The binding site on the target, Protein ApaG, poses a mixed chemical problem. Its strands and loops offer small hydrophobic side chains and several glycines, with charged residues among them, so a binder has to match backbone, nonpolar surface and charge together. The binder here is a 120-residue nanobody (VHH). All structures and binding effects below are inferred by computation, not observed.

Target sequence: MSDTQHQVNVRVDTRYLPEQSAPEQNRFAFAYTVTIENQGEVPAQLLSRHWIITDGDGRTQEVRGAGVVGEQPLIAPGAQHTYTSGTVLATRVGSMRGSYQMLGSDGIAFDAAIPVFRLAVPGALH

Starting binder: QVQLVESGGGVVQPGRSLRLSCAASGFSFSSYGSGWYRQAPGKQRELVASISLGDSIINYADSVKGRFTISRDNSKNTMYLQMNSLKPEDTAVYYCAKGDSLAFEDVAYWGQGTQVTVSS

The two are predicted to dock like this:
């Protein structure tokens, strides 16, 4: 029962980007907007990201990098950080999941989970 | 031979506007995400605005939303930052940045910076 101090909620909204896609070349671009909310009791700094990206053919890709859009935000208790980035899939559907590597101001490292979410061209499921 | 050359900085009074330009060579802005960062004395460099995936993805720092606008002119291979309603807390060195991919996940190259000073 030791994690009430380190609670970070991650929500993601997605959209398909038709003008940046080329379906005839199997390129499907998506934006994802991430909201990272510190529901814990200590300030937490986002140090790095880990993404697992799975396309409609089951191919996976892992991405690791420092920060998000060139920043390592320090998120105070009750505060949030929101950013938008994007990805390109070779298929009309796929999914993403992952985690952020966080460091609390108390010196304790922890992961903030990113629950799996889908990327889909509108109408791709029929 | 990537180069990023910032211009348009200066000293202005609060409430005035400036437009920063970043002329690029050695790559095309249309193929990479890019952005503006700033660093005030004694502070860490922070994101001001970024643009990627053909202008479809734009981020702004909360402190500049509604006052600053990022844009690009791909025919001139130039990125801009329009800064309206400037405040003393906007005083910083402003840096142009080139990403390492179309989606702008990481910074690959930094410009030399241009000083913006907002003082009464």
């Amino acid at each position: 029962m030791s994690d009430t101090q380190h609670q970070v909620n991650v929500r993601v909204d997605t959209r398909y980007l038709p003008e940046q896609s080329a379906p005839e070349q199997n390129r499907f671009a998506f934006a994802y907007t991430v909201t990272i909310e510190n529901q814990g009791e200590v300030p937490a700094q986002l140090l790095s990201r880990h993404w697992i990206i799975t396309d409609g053919d089951g191919r996976t890709q892992e991405v690791r990098g420092a920060g998000v859009v060139g920043e390592q935000p320090l998120i105070a208790p009750g505060a949030q950080h929101t950013y938008t980035s994007g990805t390109v899939l070779a298929t009309r559907v796929g999914s993403m999941r992952g985690s952020y590597q966080m460091l609390g101001s108390d010196g304790i490292a922890f992961d903030a989970a990113i629950p799996v979410f889908r990327l889909a061209v509108p109408g791709a499921l029929h | 031979q990537v180069q990023l050359v910032e211009s348009g900085g200066g000293v202005v009074q609060p409430g005035r506007s400036l437009r920063l330009s970043c002329a690029a060579s050695g790559f095309s802005f249309s193929s990479y995400g890019s952005g503006w960062y700033r660093q005030a004395p004694g502070k860490q460099r922070e994101l001001v605005a970024s643009i990627s995936l053909g202008d479809s993805i734009i981020n702004y720092a909360d402190s500049v939303k509604g006052r600053f606008t990022i844009s690009r002119d791909n025919s001139k291979n130039t990125m801009y930052l329009q800064m309206n309603s400037l405040k003393p807390e906007d005083t910083a060195v402003y840096y142009c940045a080139k990403g390492d991919s179309l989606a702008f996940e990481d910074v690959a190259y930094w410009g030399q910076g241009t000083q913006v000073t907002v003082s009464s």

Numbering is sequential along each chain and follows no antibody scheme. At the start, the binder's framework residues Y37 and L47 meet the target's V69–E71 loop. CDR2 spans target R15–Q20 and the T84–G86 strand, while CDR3 reaches target R49, V69 and G86. Each design is made from the best one so far, called the parent, and compared with it.

## Design 1: A103Y

The A103Y replacement seems to do little to predicted binding. In CDR3, alanine touches only target G86. Tyrosine extends to T87 and V88 and forms hydrogen bonds with S85 and V88, while binder L53 moves from target G86 to Q20. The larger footprint brings no net benefit, and the parent stays.

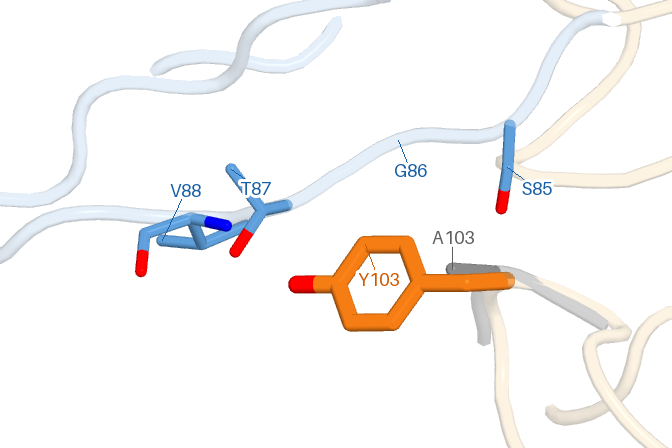
A103Y beside target S85, G86, T87 and V88, with the old side chain gray, the new one orange and target residues blue. These views use one predicted model apiece and draw its polar contacts as dashes; only those that persist from model to model count as bonds in the text.

## Design 2: D100E/A103Y

Grafting D100E/A103Y onto the parent loosens its predicted grip. The tyrosine again lies along target G86–V88, and neither acid at CDR3 position 100 makes a lasting target contact. Since A103Y alone is neutral, D100E or the combination probably carries the cost, though the contacts do not show how.

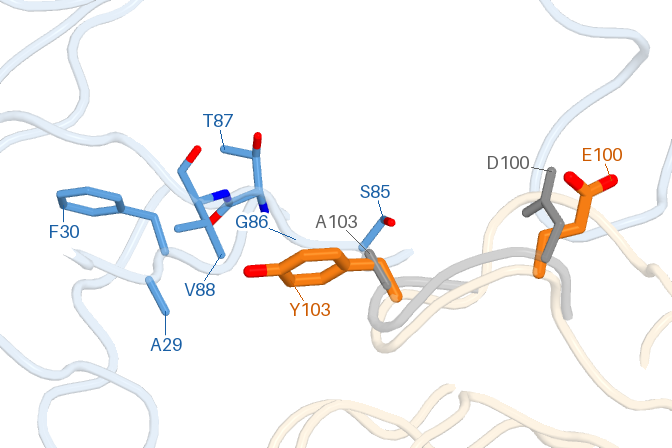
D100E/A103Y with target A29, F30 and S85–V88.

## Design 3: N59L

Should the binder carry N59L, its affinity is expected to fall sharply. The CDR2 asparagine rests against target T84 and hydrogen-bonds to its backbone. Leucine keeps the contact but has no polar group for the bond, which likely explains the loss. New backbone bonds from binder L53 and G54 to target Q20 do not compensate.

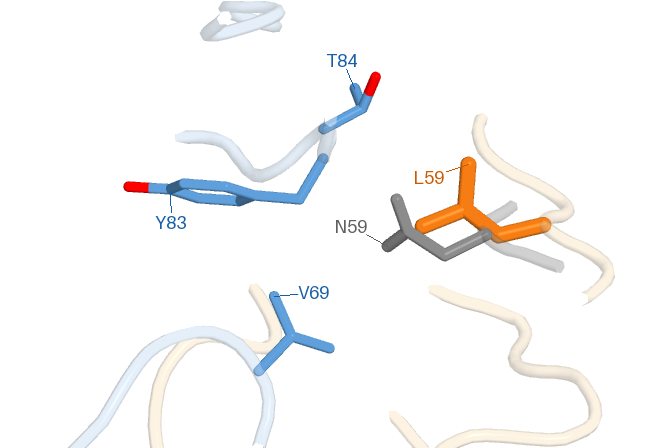
N59L with target V69, Y83 and T84.

## Design 4: S56A/E105D

Between S56A/E105D and the parent, the predicted advantage goes to the variant. In CDR2, A56 gives up serine's hydrogen bond to target Q20 but keeps the other contacts. In CDR3, D105 still touches target R49, trading the salt bridge for a hydrogen bond to S85 and backbone pairing with V69 and G70. This design alone cannot separate the two effects, and it becomes the parent.

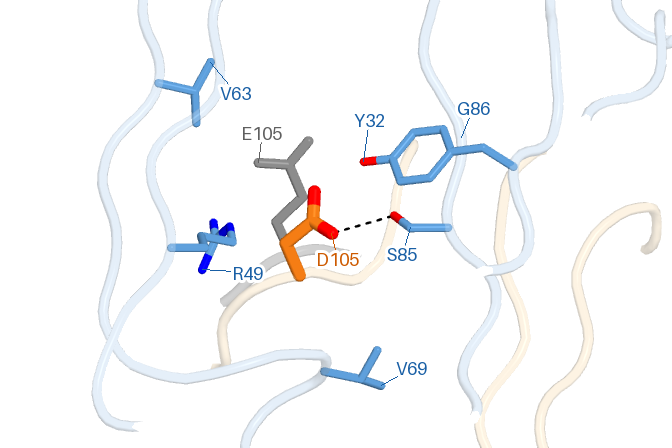
E105D with target R49, V69, S85 and neighbours.

## Design 5: A103Y/D105E

Consider A103Y/D105E: it is predicted to hurt binding. Y103 spreads from target G86 to T87 and V88, and E105 regains the salt bridge to target R49 while keeping the backbone pairing. Elsewhere, binder L47 leaves target V69, and binder A56 loses its backbone bond to target R15. Local gains may come at the expense of the wider fit.

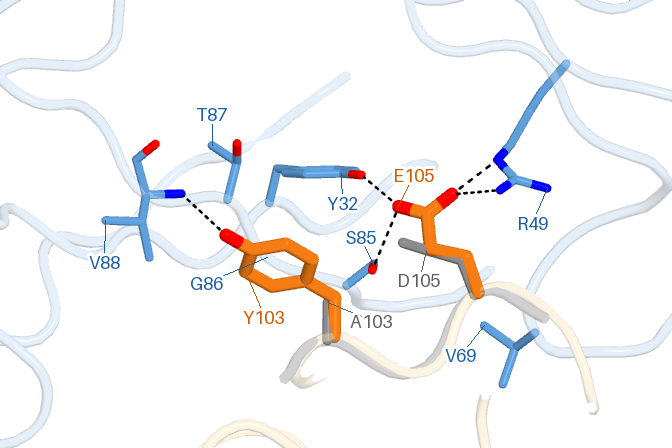
A103Y/D105E with target Y32, R49, V69 and S85–V88.

## Design 6: A56S

As for the A56S variant, it is modelled to bind about as well as the parent. Serine restores the hydrogen bond to target Q20 and changes no other contact, so that bond appears to be worth little. This points to E105D as the useful half of design 4. The parent keeps A56.

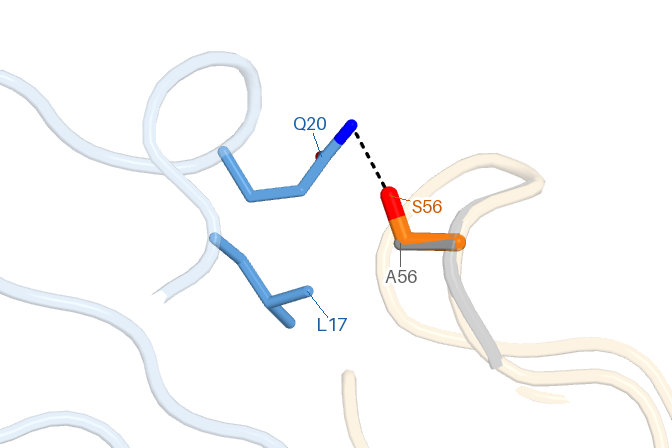
A56S with target L17 and Q20.

## Design 7: L53T/D105L

The L53T/D105L change seems to hurt predicted binding badly. In the parent, CDR2's L53 touches target G86, and D105 engages target R49, S85, V69 and G70. The variant cannot be placed reliably on the target. Leucine plausibly suits the polar surroundings of position 105 poorly, but L53T may also contribute.

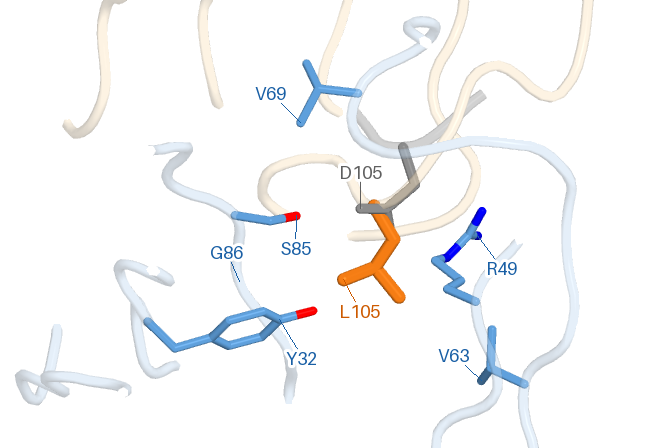
D105L with target R49, V69, S85 and neighbours.

## Design 8: Y32I/A103N

Adding Y32I/A103N to the parent probably loosens its modelled grip. Binder position 32, in CDR1, has no stable target contact with either residue. N103 keeps alanine's contact with target G86 and adds hydrogen bonds to S85 and the G86 backbone, while binder L53 leaves G86. Neither replacement can be singled out.

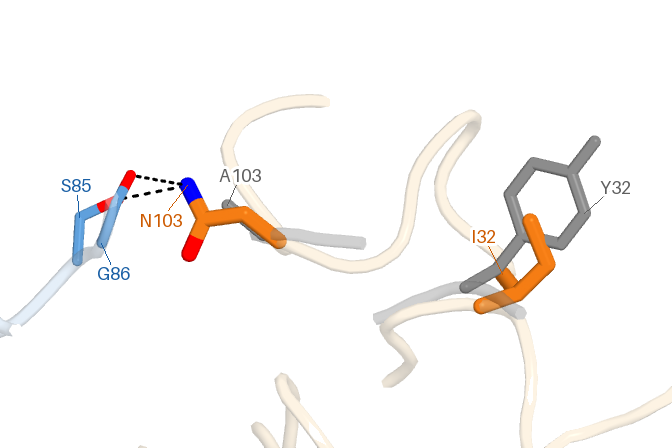
Y32I/A103N with target S85 and G86.

## Design 9: D105E

If the binder carries D105E, its predicted affinity falls. Glutamate retains the backbone pairing with target V69 and G70 and forms a salt bridge to R49, but loses the hydrogen bond to S85. Design 5 also falls short with that bond present, so the shorter aspartate may simply fit better. This supports crediting E105D in design 4.

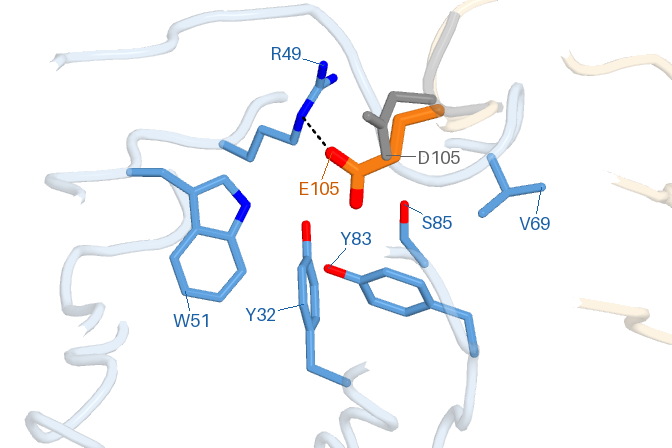
D105E with target R49, W51, V69, S85 and neighbours.

## Design 10: D106R

Take D106R: it is predicted to hurt binding severely. The parent's CDR3 aspartate forms a salt bridge with target R49, whereas the variant yields no trustworthy binding arrangement. Repulsion between the new arginine and R49 is a reasonable explanation.

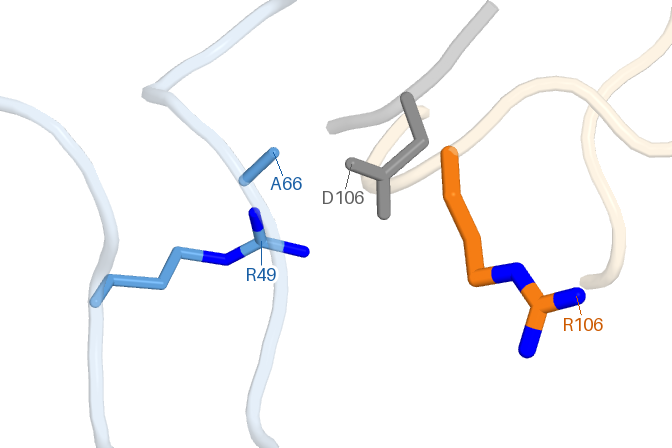
D106R with target R49 and A66.

## Design 11: I57M

For the I57M variant, the prediction is much weaker binding. The CDR2 isoleucine sits against target A31, T84 and S85. Methionine loses A31, the binder shifts, and its framework residues Y37 and L47 lose contacts with the target's V69–G70 segment. The compact, branched side chain probably helps set the binder's orientation.

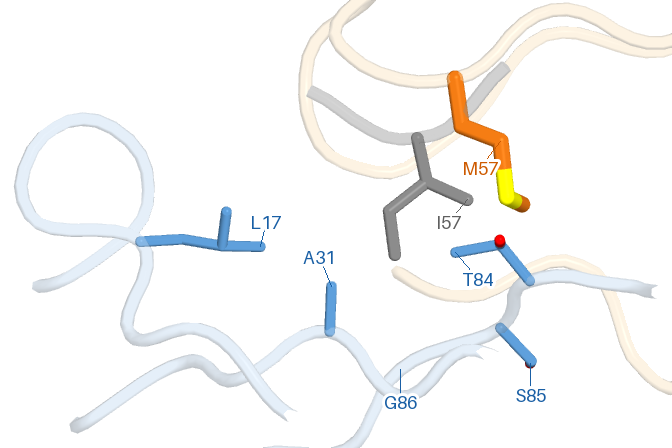
I57M with target L17, A31 and T84–G86.

## Design 12: A56W

The A56W replacement appears to damage predicted binding heavily. Tryptophan adds contact with target R15 and E19 to that with L17 and Q20, but the backbone bond to R15 disappears. Distant hydrogen bonds to target V69 and E71 also go, suggesting that the bulky ring levers the binder out of position.

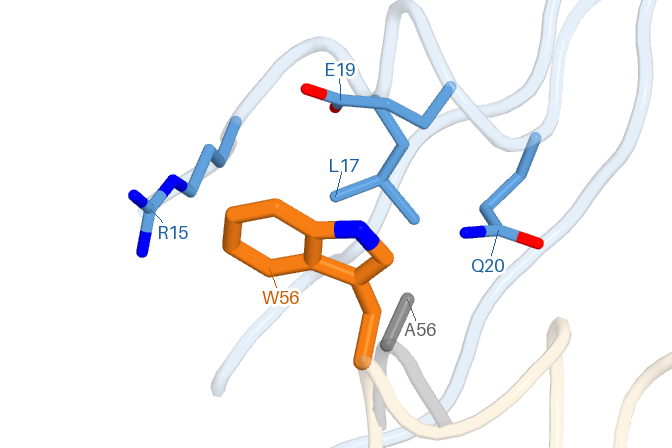
A56W with target R15, L17, E19 and Q20.

## Design 13: F104L

Putting F104L into the parent weakens its computed grip. The CDR3 phenylalanine lies against target V69, which leucine only grazes. Neighbouring D105 loses its backbone pairing with target V69 and G70, and binder E46 approaches the like-charged target E71. The ring may help hold CDR3 against this loop.

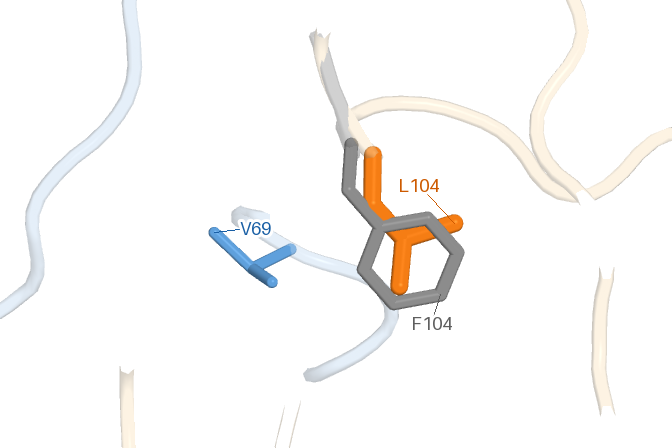
F104L with target V69.

## Design 14: V107L

Should the binder carry V107L, its affinity is predicted to drop steeply. This CDR3 valine only brushes target G70, and leucine makes no persistent contact. Yet binder Y37 loses its hold on target V69 and G70, and binder L47 its backbone bond to target E71. The larger side chain may disturb how the framework meets the loop.

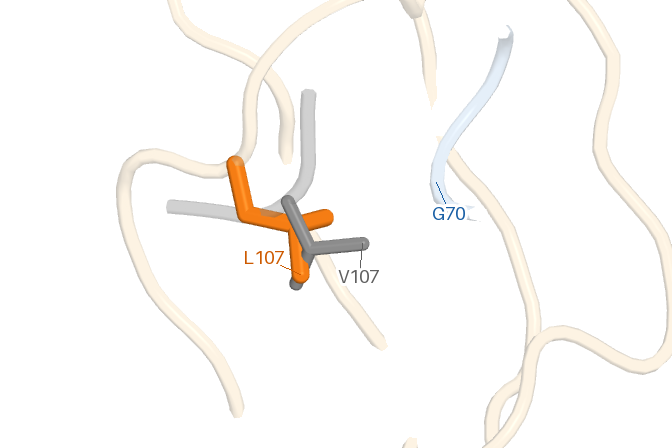
V107L with target G70.

## Design 15: A56L

Between A56L and the parent, predicted binding strongly favors the parent. Leucine still touches target L17 and Q20 but, like tryptophan, loses the backbone bond to R15, along with framework hydrogen bonds to target V69 and E71. With alanine and serine both tolerated, size looks like the constraint.

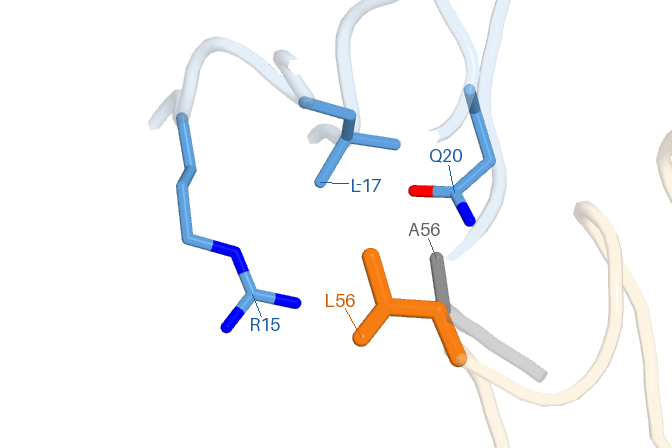
A56L with target R15, L17 and Q20.

## Design 16: S50M

Consider S50M: it is expected to hurt binding. The CDR2 serine hardly reaches target V69, and methionine only skims V69 and T84. Nearby contacts rearrange: binder Y37 takes over L47's nonpolar contact with target V69, and binder A56 leaves target Q20. The added bulk seems to unsettle the interface without making a firm contact itself.

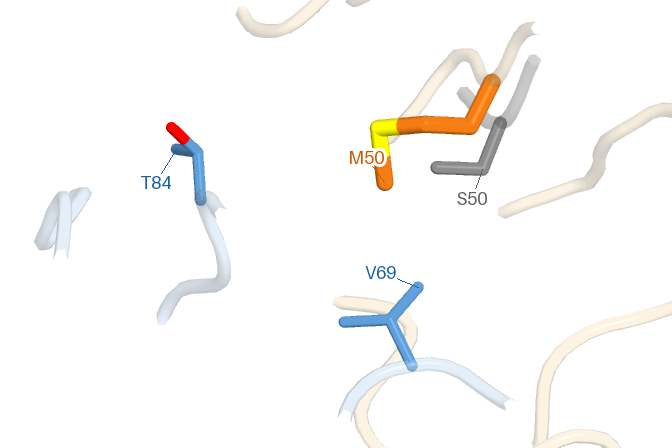
S50M with target V69 and T84.

## Design 17: S52A

As for the S52A variant, it is modelled to bind better. Neither residue at this CDR2 position contacts the target consistently, and the only difference is that binder L53 leaves target G86. The contacts do not explain the gain. This design becomes the parent.

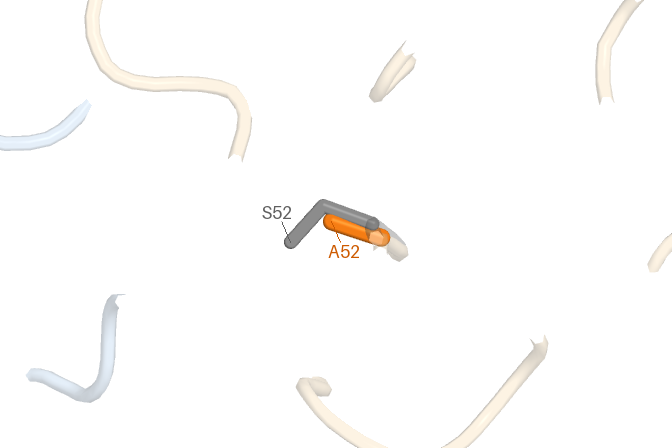
S52A, with no target residue close enough to draw.

## Design 18: D106W

The D106W replacement seems to help predicted binding. Tryptophan gives up the salt bridge to target R49 and lies across A66, G67, G70, E71 and Q72. Binder Y37 moves its hydrogen bond from the backbone of target V69 to that of G70. A flat ring probably suits this loop because glycines leave the backbone accessible. The replacement is carried forward.

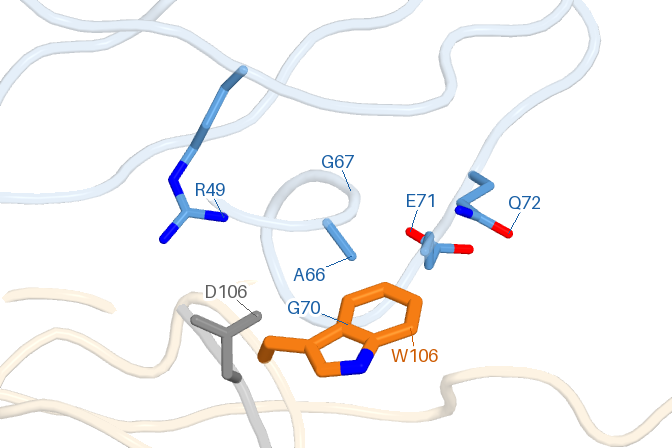
D106W with target R49, A66, G67 and G70–Q72.

## Design 19: I57S/N59Q

Grafting I57S/N59Q onto the parent greatly loosens its predicted grip. In the parent, I57 covers target A31, T84 and S85, while N59 touches target V69 and bonds to the T84 backbone. The variant has no dependable modelled placement. Serine removes nonpolar bulk and glutamine lengthens the amide's reach, and either could be responsible.

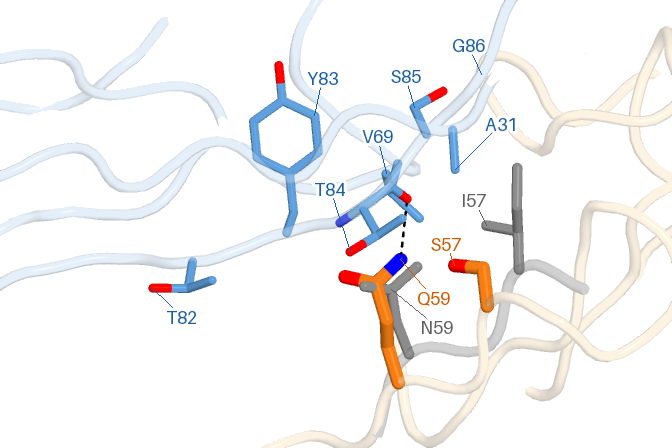
I57S/N59Q with target A31, V69 and T82–G86.

## What the predictions favor

The best design overall is design 18, carrying S52A/S56A/E105D/D106W. It is predicted to bind far better than the start, and its interface is modelled with confidence.

Final binder: QVQLVESGGGVVQPGRSLRLSCAASGFSFSSYGSGWYRQAPGKQRELVASIALGDAIINYADSVKGRFTISRDNSKNTMYLQMNSLKPEDTAVYYCAKGDSLAFDWVAYWGQGTQVTVSS

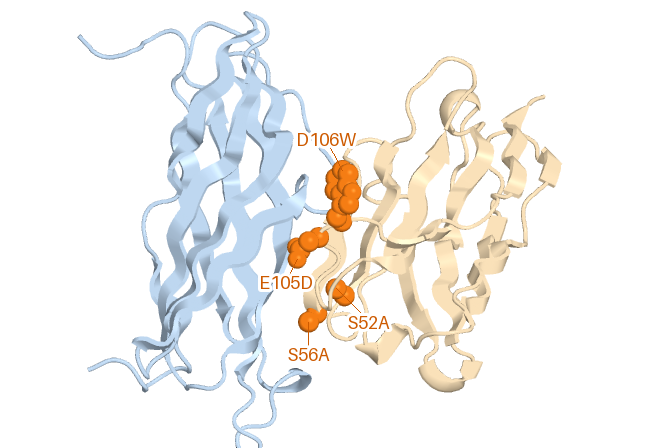
The final complex, with the target pale blue, the binder pale orange and side chains that differ from the start as orange spheres.

The predictions favor a binder that fits closely around the target's A66–Q72 stretch. In CDR3, that means phenylalanine at 104 against target V69, a broad aromatic ring at 106, and a short acid at 105. In the final model, that aspartate pairs its backbone with target V69 and G70, hydrogen-bonds to S85 and forms a salt bridge with R49. Framework Y37 and L47 support the same loop.

In CDR2, the predictions favor branched, hydrophobic isoleucine at 57, asparagine at 59 to bond with the target's backbone, a small residue at 56 and alanine at 52. Extra contacts from binder position 103 bring no evident benefit. The changes to avoid are added bulk at binder positions 50, 56 and 107, a positive charge at 106, and loss of the ring at 104.